# Designing a minibinder against a bacterial YCII-related domain

The binder covers a surface of this bacterial YCII-related domain-containing protein that runs from a leucine- and proline-bearing loop, across a largely nonpolar strand, to helices carrying charged side chains.

Target sequence: MYVAIFFQDLPGTAARRQAVVSEHRKYMEARSSQVLAAGATFTDDGKAVKGGSYVISVASMEEARAFVDNDPFTKAGLRAFVTIQPWIKAVFDGQFNIPTDDSPLYASSVA

Starting binder, a helical design of 81 residues: MSDDESEAELFDALAALSDEQRRALWDAMEEWFDSGGDPATDEEGDRAARDEFRGRFPEDEARELLRLYQRMRAVIAAANR

A model of the two together, with the target as the first chain:
């Protein structure tokens, strides 16, 4: 299953981030086969990291939480908050994966 | 310096949290972000966060989580200038 991870970081993270960035990079490299996308967001002036997002492939939501919890950036206390939600790959890398109007993306819950 | 708690001390405290404590703190912070961070609601936010933390953790841990929640709001609010 795919899981989308969104986070906001605390301001003033540059020094703490730099101190653990090598560990974070190794963490992400070792798990790159399960990472569909990963990116950081910045302030409008581009000078500071504001947060970011990942899309990962995991067997369960519990695995997604472990992925977040074991990240050296999480352990360093950078995250103001993190949200973790199931994700459907609708369009990715120029591939359209929505075959009909009855896709789960457009479904209303009636239960 | 007007900063009574350095950013390094805040990050060290956040890094020392258990996974369950960190998730509880994240839930409170997400609620605050969703409210638009309006200072007029800070007292109600404090009460809600305190009640949630006391329902899940021993008193000393719940008190520390509330302190960190308030500190993180203050740091983010100051950075919005």
């Amino acid at each position: 299953m795919y899981v989308a991870i969104f986070f906001q970081d605390l301001p003033g993270t540059a020094a703490r981030r730099q101190a653990v960035v090598s560990e974070h990079r190794k963490y992400m490299e070792a798990r790159s086969s399960q990472v569909l996308a990963a990116g950081a967001t910045f302030t409008d002036d581009g000078k500071a990291v504001k947060g970011g997002s990942y899309v990962i492939s995991v067997a369960s939501m519990e695995e997604a939480r472990a992925f977040v919890d074991n990240d050296p950036f999480t352990k360093a206390g950078l995250r103001a908050f993190v949200t973790i939600q199931p994700w459907i790959k609708a369009v990715f890398d120029g591939q359209f994966n929505i075959p009909t109007d009855d896709s789960p993306l457009y479904a209303s819950s009636v239960a | 310096m007007s900063d009574d708690e350095s950013e390094a001390e805040l990050f060290d405290a956040l890094a020392a949290l258990s996974d369950e404590q960190r998730r509880a703190l994240w839930d409170a912070m997400e609620e605050w972000f969703d409210s638009g961070g309006d200072p007029a609601t800070d007292e109600e936010g404090d009460r809600a966060a305190r009640d949630e933390f006391r329902g899940r953790f021993p008193e000393d841990e719940a008190r520390e989580l509330l302190r960190l929640y308030q500190r993180m709001r203050a740091v983010i609010a100051a950075a919005n200038r």

Nothing here is measured in a lab: structures and outcomes are both computed predictions. Each mutant is compared with the parent, the best design so far, and every replacement is in the binder.

## E7Q+F11M+A15E

Problem: In binder helix 1, Glu7 grazes target Pro11 and Gly12, Phe11 lies against target Leu10, Gly12, Thr13 and Arg16, and Ala15 meets target Ala76. Is E7Q+F11M+A15E expected to enhance or reduce affinity?

Solution: It is expected to reduce it sharply, so the parent stays. The mutant cannot be placed reliably on the target. Glutamate may fit poorly where a small alanine sat, but the replacements are not tested separately.

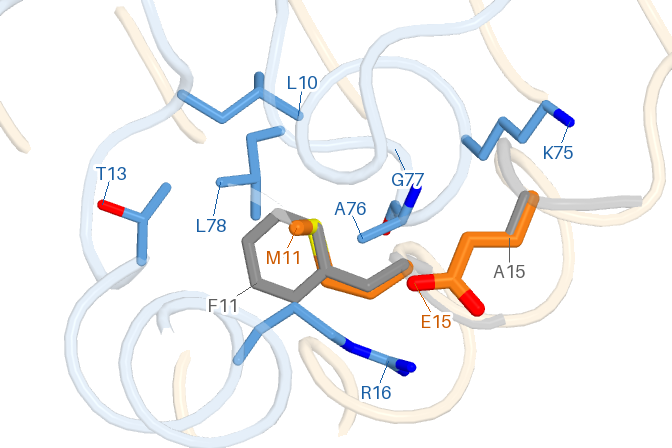
F11M+A15E overlaid on the parent's pose near target Thr13, Arg16 and Ala76, with old side chains gray, new ones orange and target residues blue. Each close-up shows one of several predicted models, with close polar atoms joined by dashes; only those that persist from model to model count as bonds in the text.

## R23Q+E30Y

Problem: In binder helix 2, Arg23 forms a salt bridge with target Asp69, and Glu30 rests on target Phe81 and Thr83. Which tag suits R23Q+E30Y: better, worse or tie?

Solution: Far worse, by prediction, and it is dropped. Tyr30 keeps the same partners, but Gln23 loses hold of the target. New contacts elsewhere with target Leu10 and Phe81 do not compensate, suggesting that the lost charge pair matters.

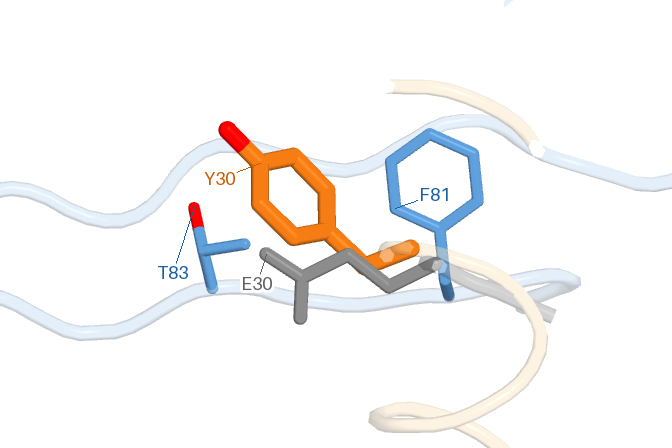
E30Y beside target Phe81 and Thr83.

## F11D+A79V

Problem: Binder Phe11 covers the target's Leu10 loop and Arg16, while Ala79, in binder helix 4, touches target Pro11. Is complex formation favoured or disfavoured by F11D+A79V?

Solution: Strongly disfavoured, the prediction says, and the parent stands. No dependable binding arrangement emerges. Aspartate removes a broad nonpolar surface and is costly to shield from water, a plausible cause, though valine may contribute.

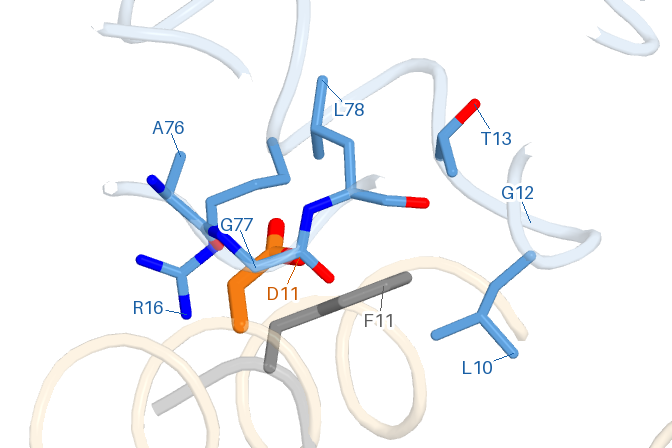
F11D overlaid on the parent's pose, among target Leu10, Gly12, Thr13 and Arg16.

## E7L+F11L+V75L

Problem: Binder Glu7 skims target Pro11 and Gly12, binder Phe11 spans the same loop and target Arg16, and binder Val75, in helix 4, meets target Pro11. Does E7L+F11L+V75L rate as positive, negative or null for affinity?

Solution: Positive, as computed, and this mutant becomes the parent. Leu7 settles on target Gly12 and Thr13, Leu11 retains target Thr13 and Arg16, and Leu75 reaches target Leu10 as well as Pro11. The three leucines probably give the loop better nonpolar cover, although none can be credited alone.

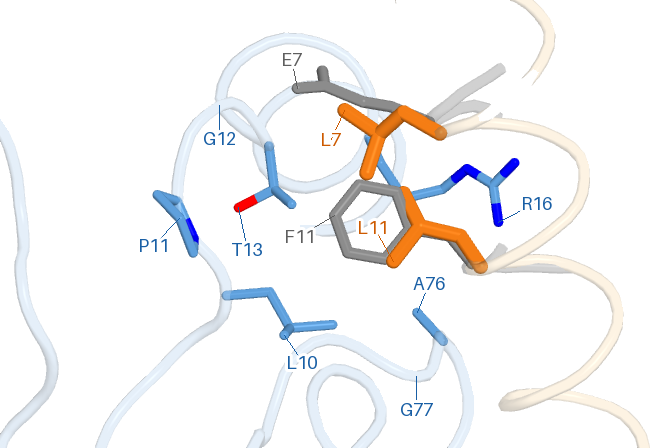
E7L+F11L by target Pro11, Gly12, Thr13 and Arg16.

## W26E+M29V+E30N

Problem: In binder helix 2, Trp26 nestles against target Val68, Thr74, Arg79, Phe81 and Val82, hydrogen-bonding to the Arg79 backbone. Binder Met29 and Glu30 touch target Phe81, the latter also Thr83. Is W26E+M29V+E30N a gain, a loss or a wash?

Solution: A large predicted loss, so it is discarded. Glu26 pairs with target Arg65, while Val29 and Asn30 touch only target Phe81. Thinner packing along the strand may be responsible, but the blame cannot be assigned to one position.

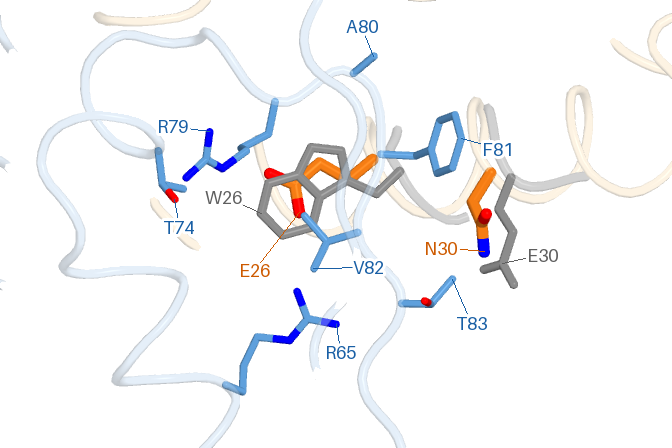
W26E+E30N with target Arg65, Phe81, Val82 and Thr83.

## D19S+L75M

Problem: Asp19, in binder helix 2, sits against the like-charged target Asp69, and binder Leu75 covers target Leu10 and Pro11. Is D19S+L75M expected to be affinity-enhancing or affinity-reducing?

Solution: It is expected to be neither, and the parent is kept. Ser19 only brushes target Asp69, Met75 keeps both loop partners, and binder Leu7 slips off target Gly12. Any relief of repulsion may be offset by lost packing.

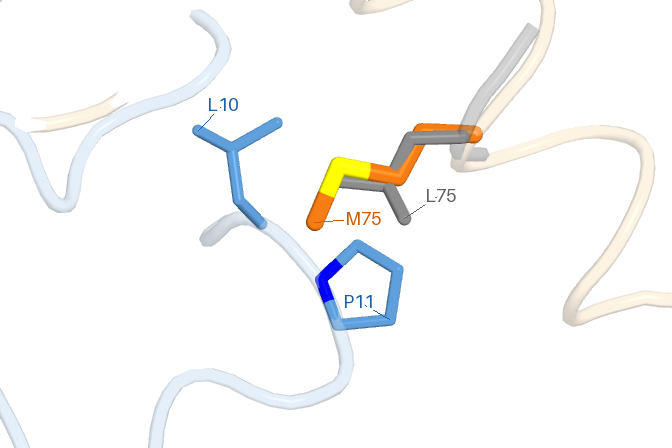
L75M next to target Leu10 and Pro11.

## A8D+R23N

Problem: Ala8, in binder helix 1, hardly reaches target Arg16, while binder Arg23 leans on target Arg65 and pairs with Asp69. Should A8D+R23N be tagged better, worse or tie?

Solution: Much worse in the prediction, leaving the parent in place. Neither new residue holds a lasting contact. Asparagine is short and neutral, so losing the salt bridge to target Asp69 is again a likely cause.

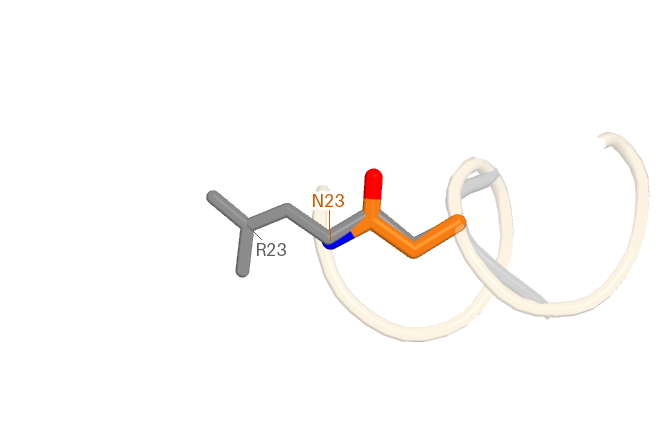
R23N, with the parent binder overlaid on the mutant's pose and no target residue near enough to draw.

## D12E+A79G

Problem: Asp12, in binder helix 1, forms a salt bridge with target Arg16, and binder Ala79 rests on target Pro11. Does D12E+A79G favour or disfavour complex formation?

Solution: It is predicted to disfavour it and is not kept. Glu12 preserves the bridge, but Gly79 no longer holds the proline. Glycine removes a methyl group and tends to loosen helices, which may explain the decline, though the longer acid could also carry a cost.

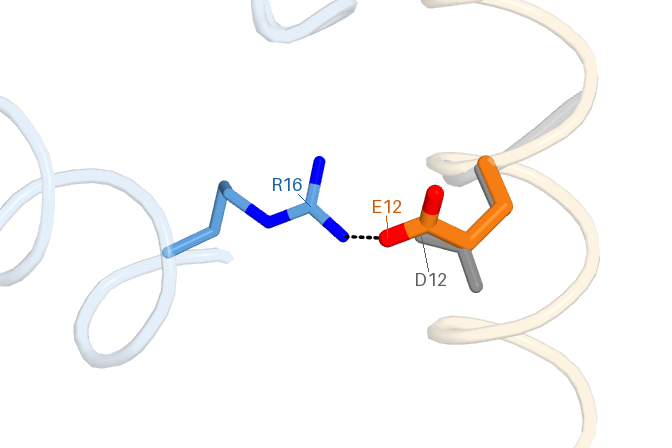
D12E beside target Arg16.

## E30R+L75V

Problem: Binder Glu30 lies on target Phe81 and Thr83, and binder Leu75 on target Leu10 and Pro11. Is E30R+L75V positive, negative or null for affinity?

Solution: Null, as modelled, so the parent continues. Arg30 keeps target Phe81 and trades Thr83 for a hydrogen bond to the target's Val82 backbone. The shorter Val75 touches only target Pro11. These changes may cancel, or each may matter little.

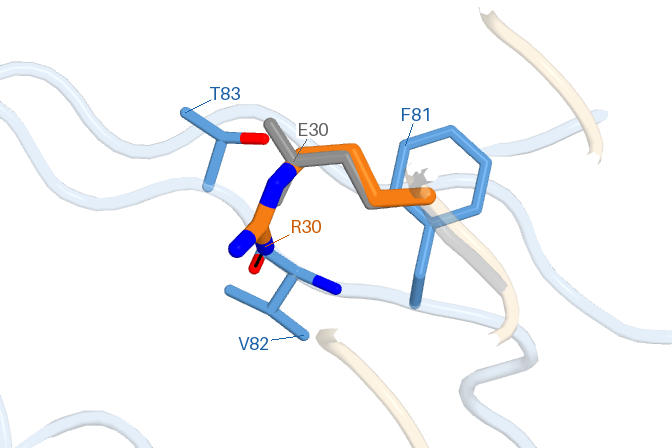
E30R with target Phe81, Val82 and Thr83.

## A15Y+D19Y

Problem: Binder Ala15 abuts target Ala76, and binder Asp19 sits against target Asp69. A quick check on A15Y+D19Y: gain, loss or wash?

Solution: A heavy computed loss, and the parent stays. The mutant has no trustworthy placement from which to read contacts. Two bulky rings may crowd the interface, and both mutants that enlarge binder Ala15 fare badly, hinting at limited room there.

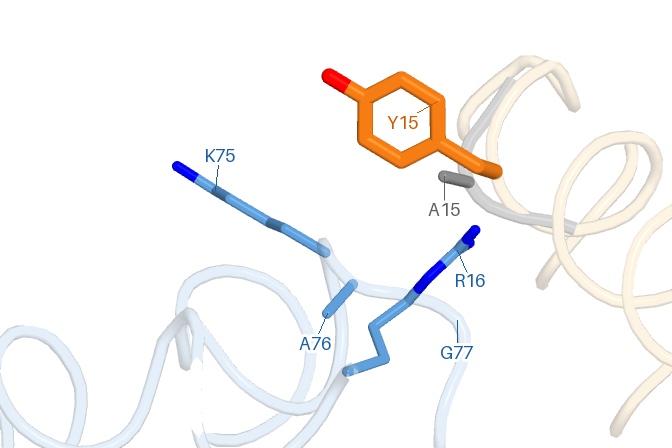
A15Y near target Arg16, Lys75, Ala76 and Gly77.

## D19P+E30L

Problem: Two acids in binder helix 2 face the target, Asp19 at target Asp69 and Glu30 at target Phe81 and Thr83. Is D19P+E30L expected to enhance or reduce affinity?

Solution: It is expected to enhance it, making this the new parent. Pro19 and Leu30 keep the same partners without the negative charges. Proline, often tolerated near the start of a helix, probably relieves repulsion, and leucine should suit the aromatic ring of target Phe81. Either or both could supply the gain.

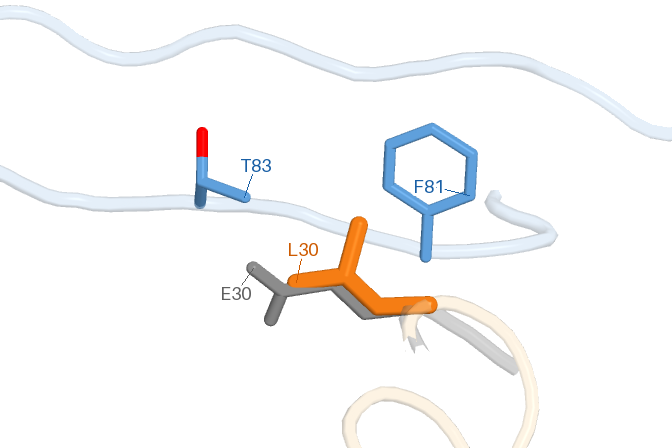
E30L beside target Phe81 and Thr83.

## A8I+M72F

Problem: Binder Ala8 lightly touches target Arg16, and Met72, in binder helix 4, fits against target Leu10 and Ala80. Which tag fits A8I+M72F: better, worse or tie?

Solution: Worse by a wide predicted margin, so it is set aside. Its position on the target is uncertain. A rigid ring may not fit where flexible methionine does, but an effect of isoleucine cannot be excluded.

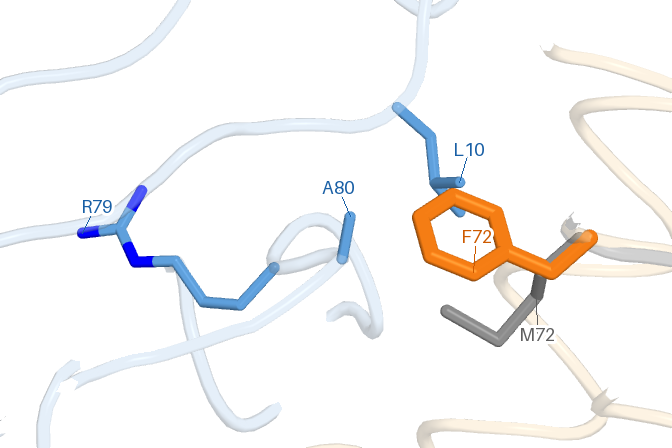
M72F overlaid on the parent's pose, near target Leu10, Arg79 and Ala80.

## W26Y+L30N

Problem: Binder Trp26 spans target Val68, Thr74, Arg79, Phe81 and Val82, while binder Leu30 covers target Phe81 and Thr83. Is the complex favoured or disfavoured by W26Y+L30N?

Solution: Greatly disfavoured in the prediction, and the parent remains. Tyr26 lies along target Arg79 to Val82 but loses Val68, Thr74 and the backbone hydrogen bond. Asn30 keeps target Phe81 and hydrogen-bonds to Thr83 and the Val82 backbone. Those bonds may not repay the cost of putting a polar amide where leucine sat, and tyrosine may add to the damage.

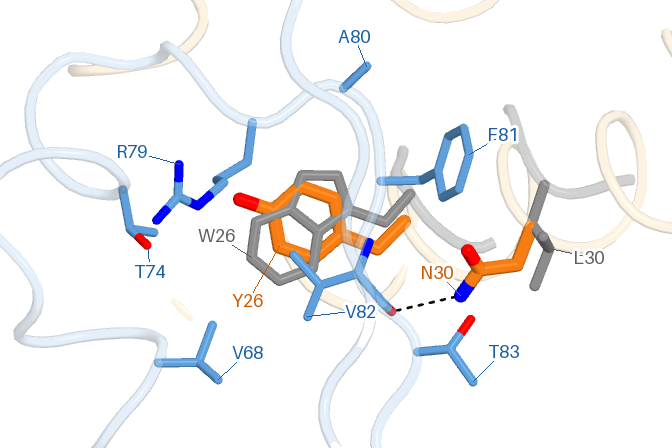
W26Y+L30N among target Val68, Thr74, Phe81, Val82 and Thr83.

## R23E+L75W

Problem: Binder Arg23 pairs with target Asp69 and leans on target Arg65, hydrogen-bonding to its backbone. Binder Leu75 covers target Leu10 and Pro11. How does R23E+L75W rate for affinity: positive, negative or null?

Solution: Negative, by prediction, and it is not carried forward. Glu23 disengages, although binder Arg22 picks up a salt bridge to target Asp69. Trp75 rests on target Pro11 and bonds to its backbone but loses Leu10. Losing Arg23 probably hurts, with the substitute bridge perhaps softening the effect.

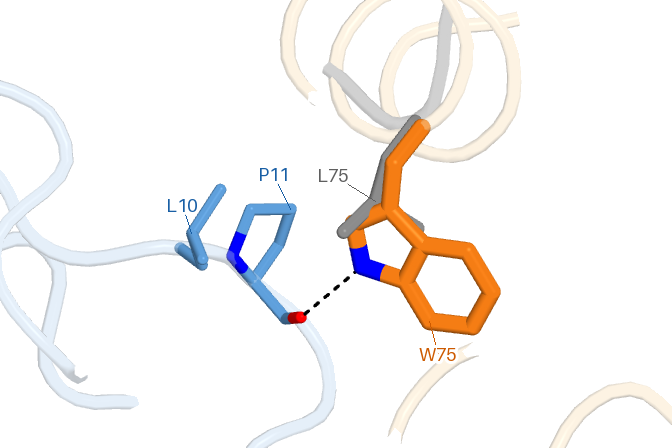
L75W at target Leu10 and Pro11.

## S6E+F33R

Problem: Ser6, in binder helix 1, has no stable target contact, while Phe33, in binder helix 2, touches target Gln8 and Phe81. Is S6E+F33R a gain, a loss or a wash?

Solution: A predicted gain, and the mutant takes over as parent. Glu6 stays off the target, Arg33 keeps only target Phe81, and binder Met29 returns to that ring. The contacts do not clearly explain the gain; charged side chains may simply suit these positions if they are partly exposed to water.

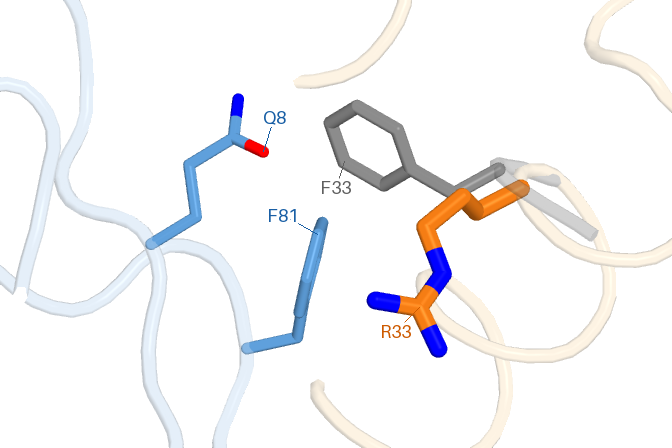
F33R beside target Gln8 and Phe81.

## D4E+A24L+W26N

Problem: Binder Asp4 (helix 1) and Ala24 (helix 2) make no lasting target contact, whereas binder Trp26 reaches from target Val68 and Thr74 to Arg79, Phe81 and Val82. Is D4E+A24L+W26N expected to raise or lower affinity?

Solution: It is expected to do neither, so the parent is retained. Asn26 touches target Val82 and hydrogen-bonds to its backbone, while binder Arg23 gains a salt bridge to target Glu62. These polar links may compensate for the missing ring, so tryptophan appears replaceable in this setting.

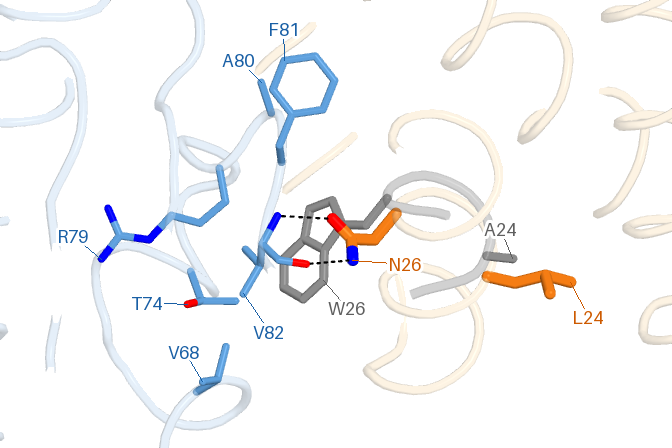
A24L+W26N with target Val68, Thr74, Phe81 and Val82.

## A8E+E59G

Problem: Binder Ala8 just brushes target Arg16, and Glu59, in binder helix 4, has no regular target partner. Does A8E+E59G earn the tag better, worse or tie?

Solution: A computed tie, and the parent holds. Glu8 forms a salt bridge with target Arg16, while Gly59 stays uninvolved. The bridge may add little because binder Asp12 already pairs with that arginine.

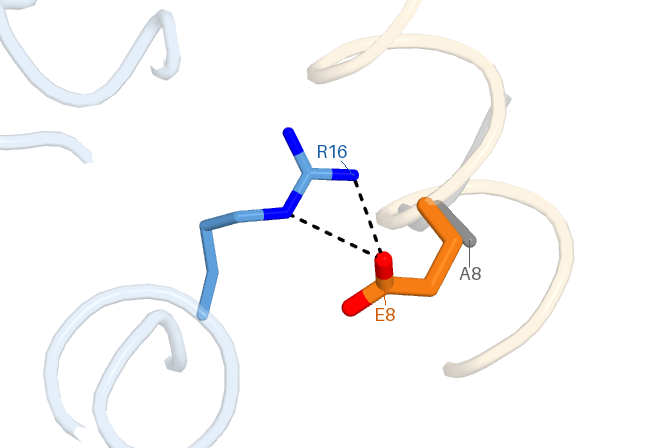
A8E beside target Arg16.

## A8E+A13G

Problem: In binder helix 1, Ala8 grazes target Arg16 and Ala13 has no persistent contact. Is complex formation favoured or disfavoured by A8E+A13G?

Solution: Neither; predicted formation is about the same, and the parent stays. Glu8 again pairs with target Arg16, and Gly13 gains no partner. The bridge seems to be worth little, although a helix-loosening glycine could mask a benefit in both Glu8 mutants.

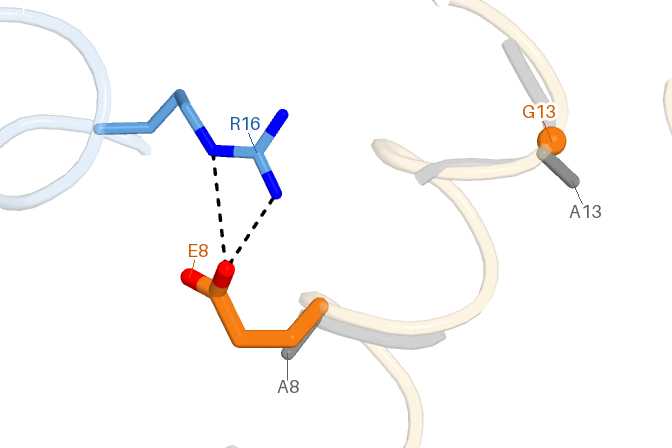
A8E+A13G with target Arg16.

## What this target wants from a binder

The best design is the S6E+F33R mutant, which also carries E7L+F11L+V75L and D19P+E30L. It is predicted to be far better than the start, with a confidently modelled interface.

Final sequence: MSDDEELAELLDALAALSPEQRRALWDAMLEWRDSGGDPATDEEGDRAARDEFRGRFPEDEARELLRLYQRMRALIAAANR

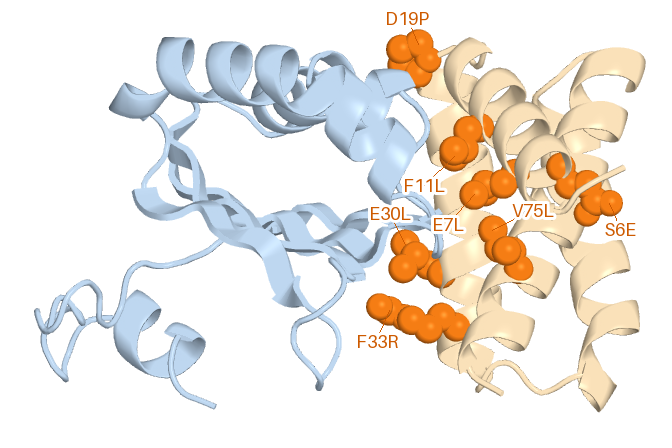
The whole final complex, with the target pale blue, the binder pale orange and side chains that differ from the start as orange spheres.

Around the target's loop from Leu10 to Thr13, the predictions favour nonpolar, non-aromatic side chains: binder Leu7, Leu11, Met72, Leu75, Ile76 and Ala79. On target Phe81 they favour binder Met29 and Leu30, with Arg33 alongside. Binder Trp26 makes broad contact, though one mutant with asparagine there does about as well.

Near target Asp69, the predictions favour binder Arg23, since every mutant that replaces it declines, and a compact, uncharged Pro19. Binder Asp12 supplies the acid for target Arg16, and a second acid brings no evident benefit. Binder Leu14, Ala15 and Arg22 cover target Gly77, Ala76 and Thr74, respectively.

In the binder, the predictions discourage aspartate at 11, larger residues at 15, asparagine at 30, phenylalanine at 72 and glycine at 79. Every mutant combines replacements, so each preference for a single position remains an inference.